A tryptophan set in a glycine-rich loop is the landmark of this site on the DUF5655 domain-containing protein of Proteus vulgaris. A 75-residue helical minibinder gathers hydrophobic side chains around it.

Target: MEVRRSSYTLEDHPYIAIGASKDLYQAFRKEVLALDENVEEEFLKLYVAFKLDTNIVDVIPQVSGLLLSLNCKYTDIYDPKGICNDMTNIGHWGNGDVELRINNVSDISYAIQLIRQVIDMQIEG

Starting binder: MEEFLRFLEELAPFLPFDELMDMLVEYLVRNGSFSEEELEEFFRMFMEELDMDLSEEFYEKQLEIFRKRYFSAAQ

The predicted pose of the binder on its target:
């Protein structure tokens, strides 16, 4: 396994470290970590992973907003607002078949509800 | 190949993954005819260059999408 790039940090992700998405990321991050004491944040080269036993959500920083990849099948998630995209047959960043974008703090609570579903699937699974 | 993969890595913060995948497919189609085994090796190099952290299940899904696109484009 390749080890020399295992130590990425927030500073490697300018859009959320110093850019326009910084405040949104910090608010989102607080809510995700609050879902379970064992959730861990890991900075990768091009995105950020939030993990329990495996990835629950991968966050792809954007210039304005966050692109979220949820680690579940599209058919398994309950999305009554219909904002999730089906990525089953499309190349995309991160784990899972479900993608959504959030652009402001008012989007966070619904995104957290979706992430809770992913966590519940992994615990039940 | 390694030079092209580094070029894609430099673009990665600015482009959707799907577009990077299509660029790799086009590059390979222009530069030869490759077996499934060769495509798997190129895809592995691509994913290592991007430092992707995927489960085996989702890695295999992305690989399958890539393979299908290559063979569709190569016909």
């Amino acid at each position: 396994m390749e080890v020399r790039r295992s130590s990425y940090t927030l500073e490697d992700h300018p859009y959320i470290a110093i850019g326009a998405s910084k405040d949104l990321y910090q608010a989102f991050r607080k809510e995700v970590l609050a879902l379970d004491e064992n959730v861990e944040e890991e900075f990768l080269k091009l995105y950020v992973a939030f993990k329990l036993d495996t990835n629950i959500v991968d966050v792809i920083p954007q210039v304005s907003g966050l692109l979220l990849s949820l680690n579940c099948k599209y058919t398994d998630i309950y999305d009554p607002k219909g904002i999730c995209n089906d990525m089953t047959n499309i190349g995309h960043w991160g784990n899972g078949d479900v993608e959504l974008r959030i652009n402001n703090v008012s989007d966070i609570s619904y995104a957290i509800q979706l992430i809770r579903q992913v966590i519940d699937m992994q615990i039940e699974g | 190949m390694e030079e092209f993969l580094r070029f894609l890595e430099e673009l990665a913060p600015f482009l959707p993954f799907d577009e990077l995948m299509d660029m790799l497919v086009e590059y390979l189609v222009r530069n030869g005819s490759f077996s499934e085994e060769e495509l798997e090796e190129f895809f592995r190099m691509f994913m290592e260059e991007l430092d992707m952290d995927l489960s085996e299940e989702f890695y295999e899904k992305q690989l399958e999408i890539f393979r299908k696109r290559y063979f569709s484009a190569a016909q």

Every structure and outcome here is a computed view of the interface, not a laboratory measurement. The tryptophan is target W93. Each mutant is made from, and compared with, the parent, meaning the best design so far.

Is predicted binding gained or reduced with M52K, which replaces a binder loop methionine lying against target Y47 and W93?

Result: Reduced. The mutant has no reliable placement on the target. A charged lysine is probably a poor substitute for methionine beside these aromatic rings.

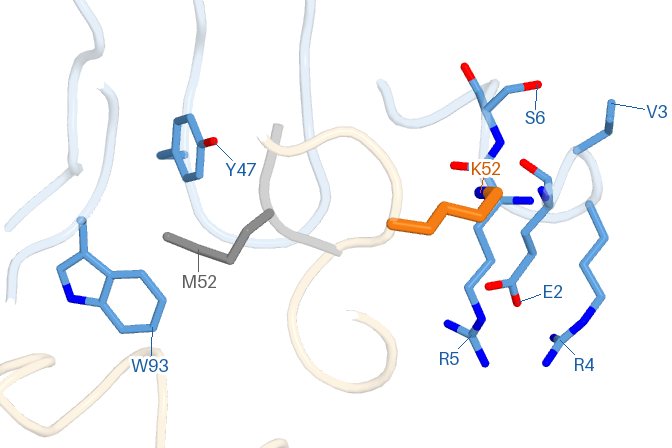
M52K laid onto the parent's pose, with the old side chain gray, the new one orange and target residues, including Y47 and W93, blue. Only one of the repeated predictions is pictured each time, with dashes for its possible hydrogen bonds; the text counts only contacts that most of the models share.

Does L50E, at a helix 3 leucine touching target L46 and W93, leave the target more firmly bound in the model?

Result: No, far less firmly. No dependable pose emerges, and the likely cost is burying a carboxylate in a hydrophobic patch.

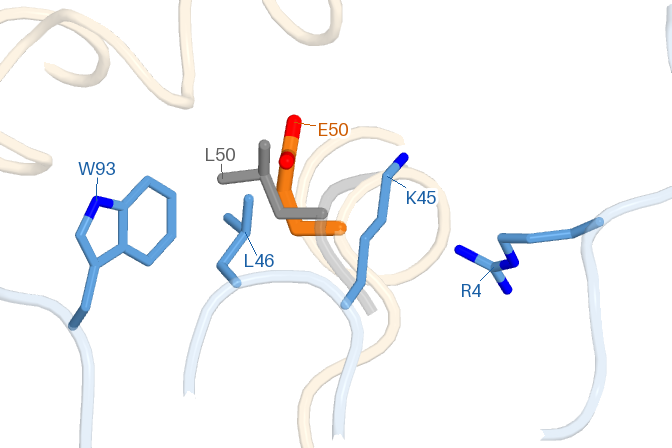
L50E with target K45, L46 and W93.

With I65K, in place of a helix 4 isoleucine resting on target N89 and I90, is the binder predicted to bind less or more avidly?

Result: Less avidly. The docking becomes uncertain, which suggests that the compact, nonpolar contact with target I90 matters.

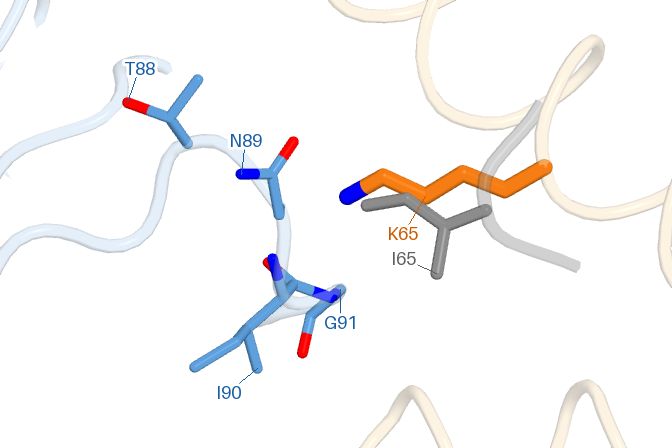
I65K with target T88, N89, I90 and G91.

Is M21I, at a helix 2 methionine that only grazes target G91, harmful or helpful to the modelled complex?

Result: Neither; roughly neutral. Isoleucine grazes the same glycine, so the position seems peripheral. The change is not kept.

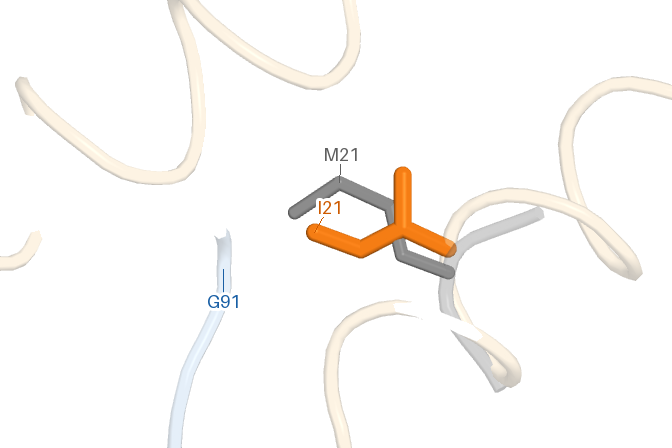
M21I with target G91.

Does D51F, replacing a binder loop aspartate that leans on target K45, help or harm predicted binding?

Result: It harms. The mutant cannot be placed with confidence. Removing a negative charge beside the target's lysine is a plausible cause.

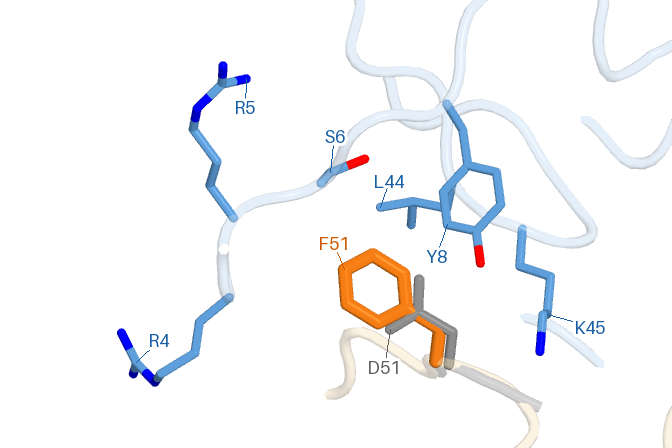
D51F with target R4, Y8 and K45.

Should I expect a boost in binding from F34Y, at a binder loop position with no lasting target contact?

Result: No, expect no change. Tyrosine also stays clear of the target, presumably leaving its hydroxyl nothing to offer the interface.

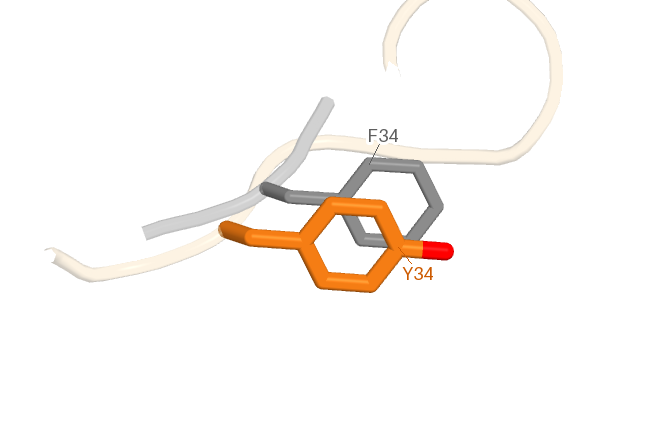
F34Y, with no target residue near enough to draw.

Is predicted binding gained or reduced with L20N, at a helix 2 leucine that sits against target W93?

Result: Reduced. There is no trustworthy pose to inspect, but a small polar amide probably covers the tryptophan less well than leucine. The starting design is still the parent.

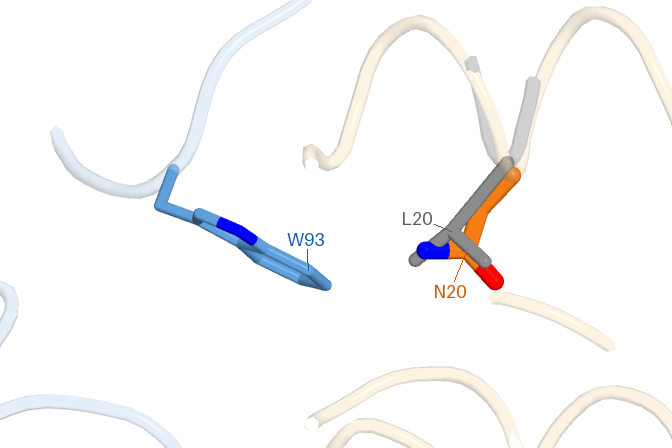
L20N with target W93.

Does D51E, lengthening the binder's loop aspartate beside target K45, give a firmer predicted hold on the target?

Result: Yes, firmer, and this mutant becomes the parent. Glutamate keeps the contact with K45, adds a salt bridge to it, and both touches and hydrogen-bonds to target Y8. The extra methylene apparently brings the same charge within reach of these partners.

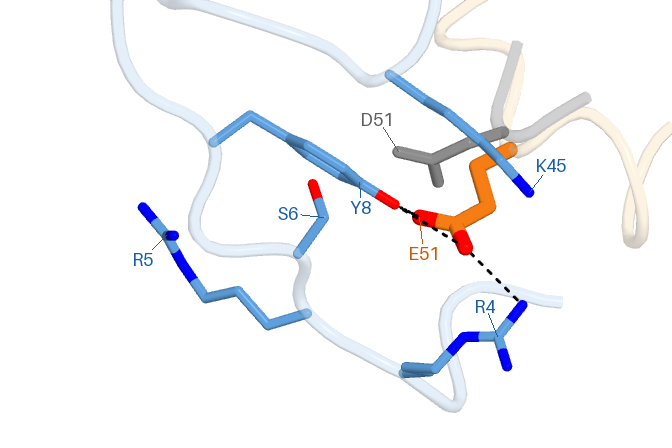
D51E with target R4, Y8 and K45.

F58S replaces a helix 4 phenylalanine lying across target H92, G94, N95 and G96. Is the mutant predicted to bind less or more avidly?

Result: Far more avidly, and the change is carried forward. Serine stays against target N95 and hydrogen-bonds to it and to the G96 backbone. Elsewhere, binder S55 gains a hydrogen bond to target N95, binder E57 a salt bridge to target K73, and binder K61 a hydrogen bond to the target's M87 backbone. Removing the ring probably lets helix 4 settle against a loop that offers mainly polar groups.

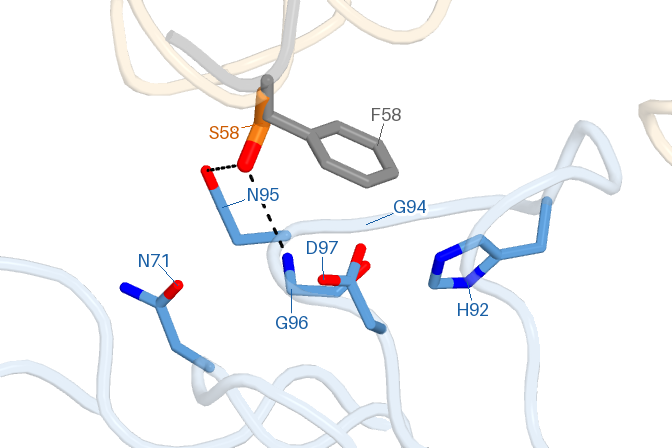
F58S with target H92, G94, N95 and G96.

Is I65Y, putting a ring where the helix 4 isoleucine meets target N89 and I90, harmful or helpful to the modelled complex?

Result: Very harmful. Tyrosine keeps those neighbours and reaches target G91, and binder E51 picks up target R4. However, binder D18 loses its contacts with target I90 and G91, including a hydrogen bond to the backbone. The larger side chain may crowd D18 away.

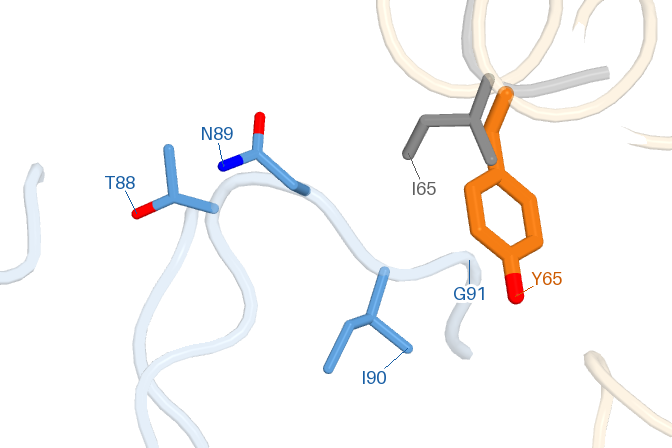
I65Y with target N89, I90 and G91.

Does Y59F, at a helix 4 tyrosine with no consistent target contact, help or harm predicted binding?

Result: Neither, really, and the parent stays. Phenylalanine makes no stable contact either. Binder E57 loses its salt bridge to target K73, and binder K61 its hydrogen bonds to the target backbone at M87 and G96, so these links may be dispensable.

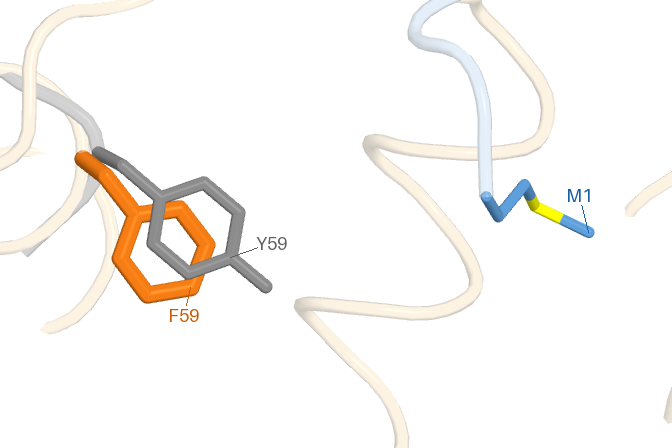
Y59F with target M1.

Should I expect L50N+Y59F to boost binding, given that binder L50 touches target L46 and W93 while binder Y59 has no regular partner on the target?

Result: No, expect a steep decline. Asparagine still touches L46 and W93, and F59 stays out of contact. Binder E51 and E57 lose their salt bridges to target K45 and K73, and binder K61 its bond to target M87. Since Y59F alone is neutral, L50N is the likely cause. As with L50E, a polar group seems ill suited to this patch.

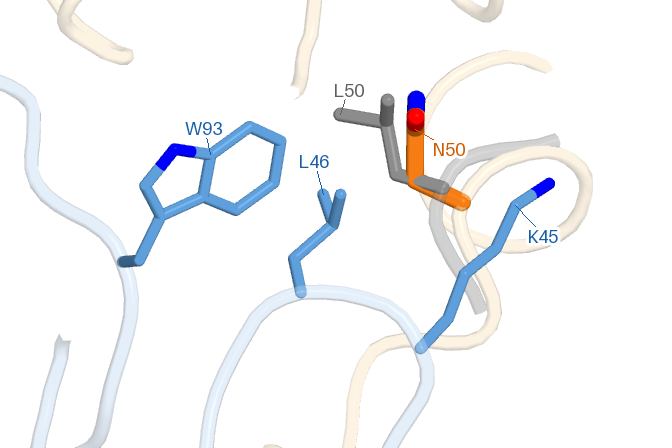
L50N with target K45, L46 and W93.

Is predicted binding gained or reduced with S55A, at a binder loop serine that hydrogen-bonds to target N95 through both backbone and side chain?

Result: Reduced. Alanine keeps only the backbone bond, and binder D53 loses its own backbone bond to N95. The hydroxyl may help hold this loop in register with the target.

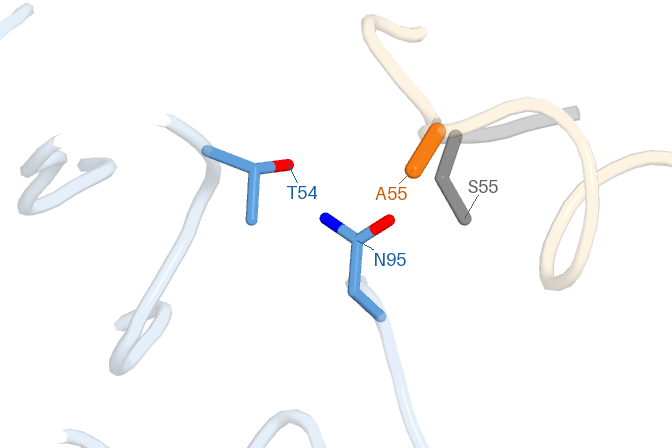
S55A with target T54 and N95.

Does Q62K, at a helix 4 glutamine that now only brushes target I90, G91 and H92, leave the target more firmly bound in the model?

Result: Yes, more firmly, making this the new parent. Lysine hydrogen-bonds to the target backbone at H92 and G94, where carbonyl oxygens suit its ammonium group. That apparently outweighs the loss of binder L54's contact with target N95 and of the hydrogen bonds from binder S55 and S58 to target N95 and G96, respectively.

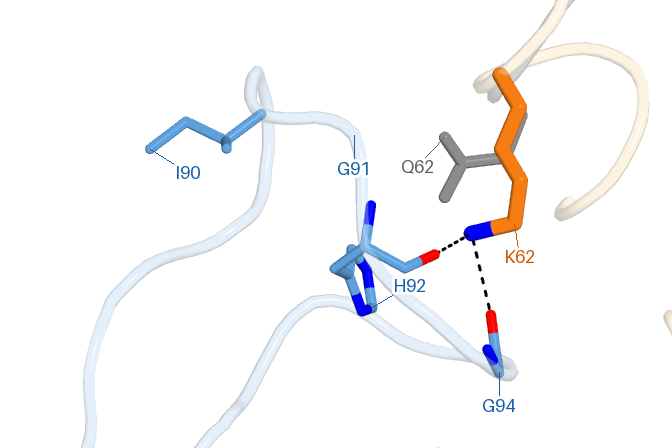
Q62K with target I90, G91, H92 and G94.

D18Q+E64R alters a helix 2 aspartate, which touches target I90 and G91 and bonds to the G91 backbone, and a helix 4 glutamate with no lasting target contact. Is the mutant predicted to bind less or more avidly?

Result: More avidly, and both changes are kept. Glutamine retains the G91 contact and bond but leaves I90, while arginine hydrogen-bonds to target N89. Binder S55 and S58 recover their lost bonds, and binder K61 bonds to the target's M87 backbone. Arginine's reach is a possible explanation, but neither change is tested alone.

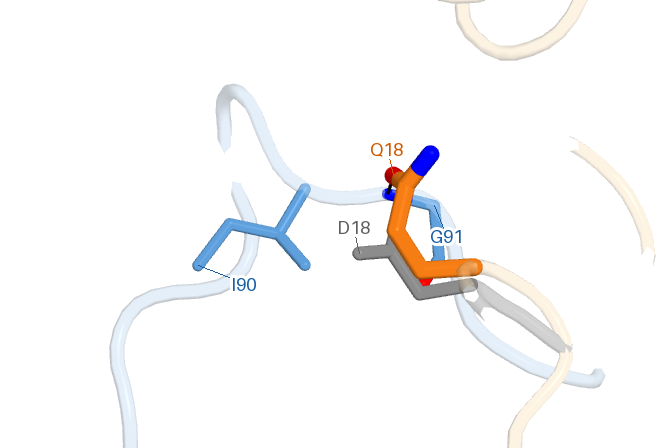
D18Q with target I90 and G91.

Is E51Y, replacing the binder loop glutamate that bonds to target Y8 and pairs with target K45, harmful or helpful to the modelled complex?

Result: Very harmful. Tyrosine lies against target R4, Y8 and K45 without the hydrogen bond or salt bridge, and binder R64 loses its bond to target N89. Together with D51F, this suggests that aromatic packing cannot stand in for the acid.

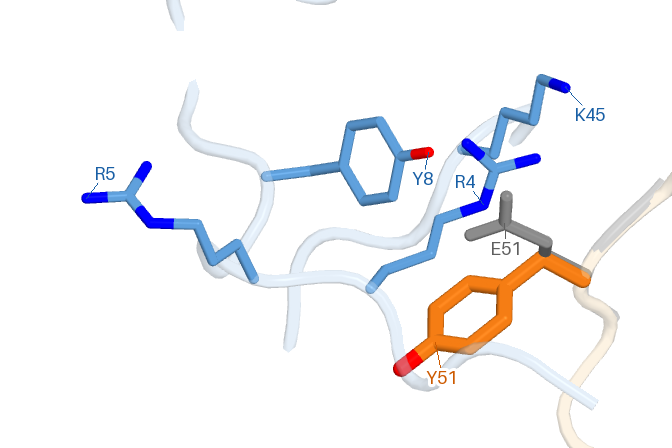
E51Y with target R4, Y8 and K45.

Does L54Y+E57Q help or harm predicted binding, when the binder's loop leucine rests on target G94 and its helix 4 glutamate forms a salt bridge with target K73?

Result: It harms greatly. Tyrosine merely skims target N95, and glutamine hardly reaches K73. Binder S55, S58 and K61 lose hydrogen bonds to target N95, G96 and H92, respectively. The ring may unseat this stretch, and the lost charge may contribute, but their shares cannot be separated.

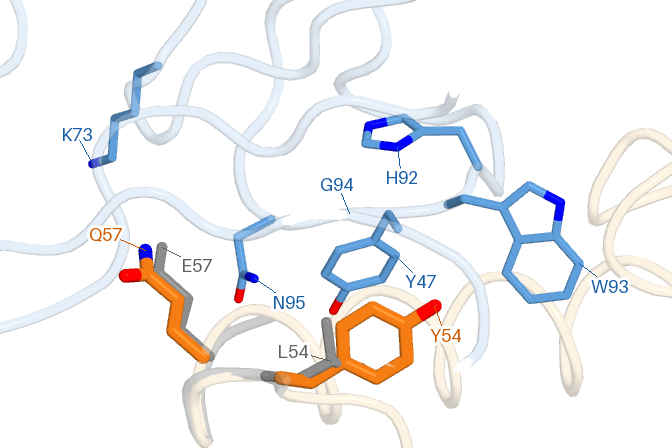
L54Y+E57Q with target K73, W93, G94 and N95.

Should I expect a boost in binding from Q18D+E51D, which restores aspartates where binder Q18 bonds to target G91 and binder E51 engages target Y8 and K45?

Result: No, expect a decline. Binder D18 keeps the G91 bond and regains target I90, whereas binder D51 only touches K45, losing the salt bridge and Y8. The shorter reach at position 51 fits the earlier D51E result, though position 18 may also play a part.

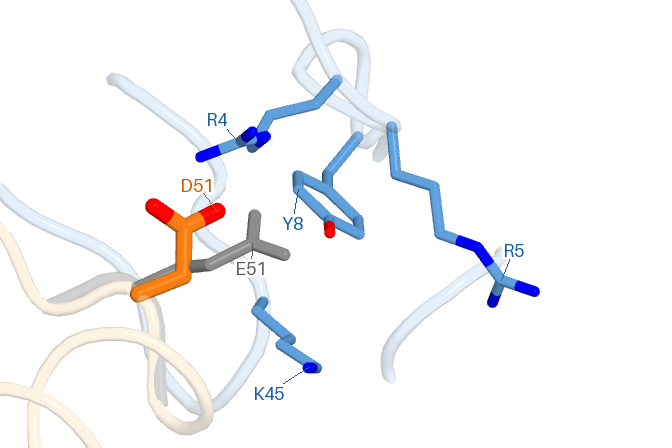
E51D with target R4, Y8 and K45.

The best design overall carries D18Q+D51E+F58S+Q62K+E64R. It is predicted to bind far better than the starting binder, and its interface is modelled with confidence.

Final binder: MEEFLRFLEELAPFLPFQELMDMLVEYLVRNGSFSEEELEEFFRMFMEELEMDLSEESYEKKLRIFRKRYFSAAQ

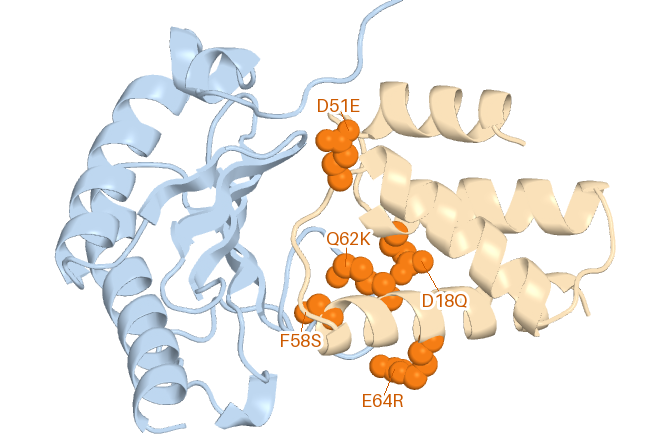
The whole final complex, with the target pale blue, the binder pale orange and the side chains that differ from the start as orange spheres.

What does this target want from a binder?

The predictions favor a hydrophobic centre around target W93, L46 and Y47. Binder L20, L50 and M52 supply it, alongside the untested A12 and F17, and every polar replacement tried there fares worse. Against target N89 and I90, they favor isoleucine at binder position 65 over lysine or tyrosine.

Around that centre, they favor polar side chains of suitable length. Binder position 51 calls for glutamate, long enough to reach target Y8 and K45. Small serines at binder 55 and 58 suit target N95 and G96, and lysine at binder 62 reaches the target backbone on either side of W93. Binder Q18 and R64 are supported as a pair.

The predictions argue against shortening the acid at binder 51, placing aromatic rings at 51, 58 or 65, removing the hydroxyl at 55, or combining L54Y with E57Q. The favored binder covers the target's tryptophan with nonpolar side chains and meets the surrounding loop with hydrogen bonds.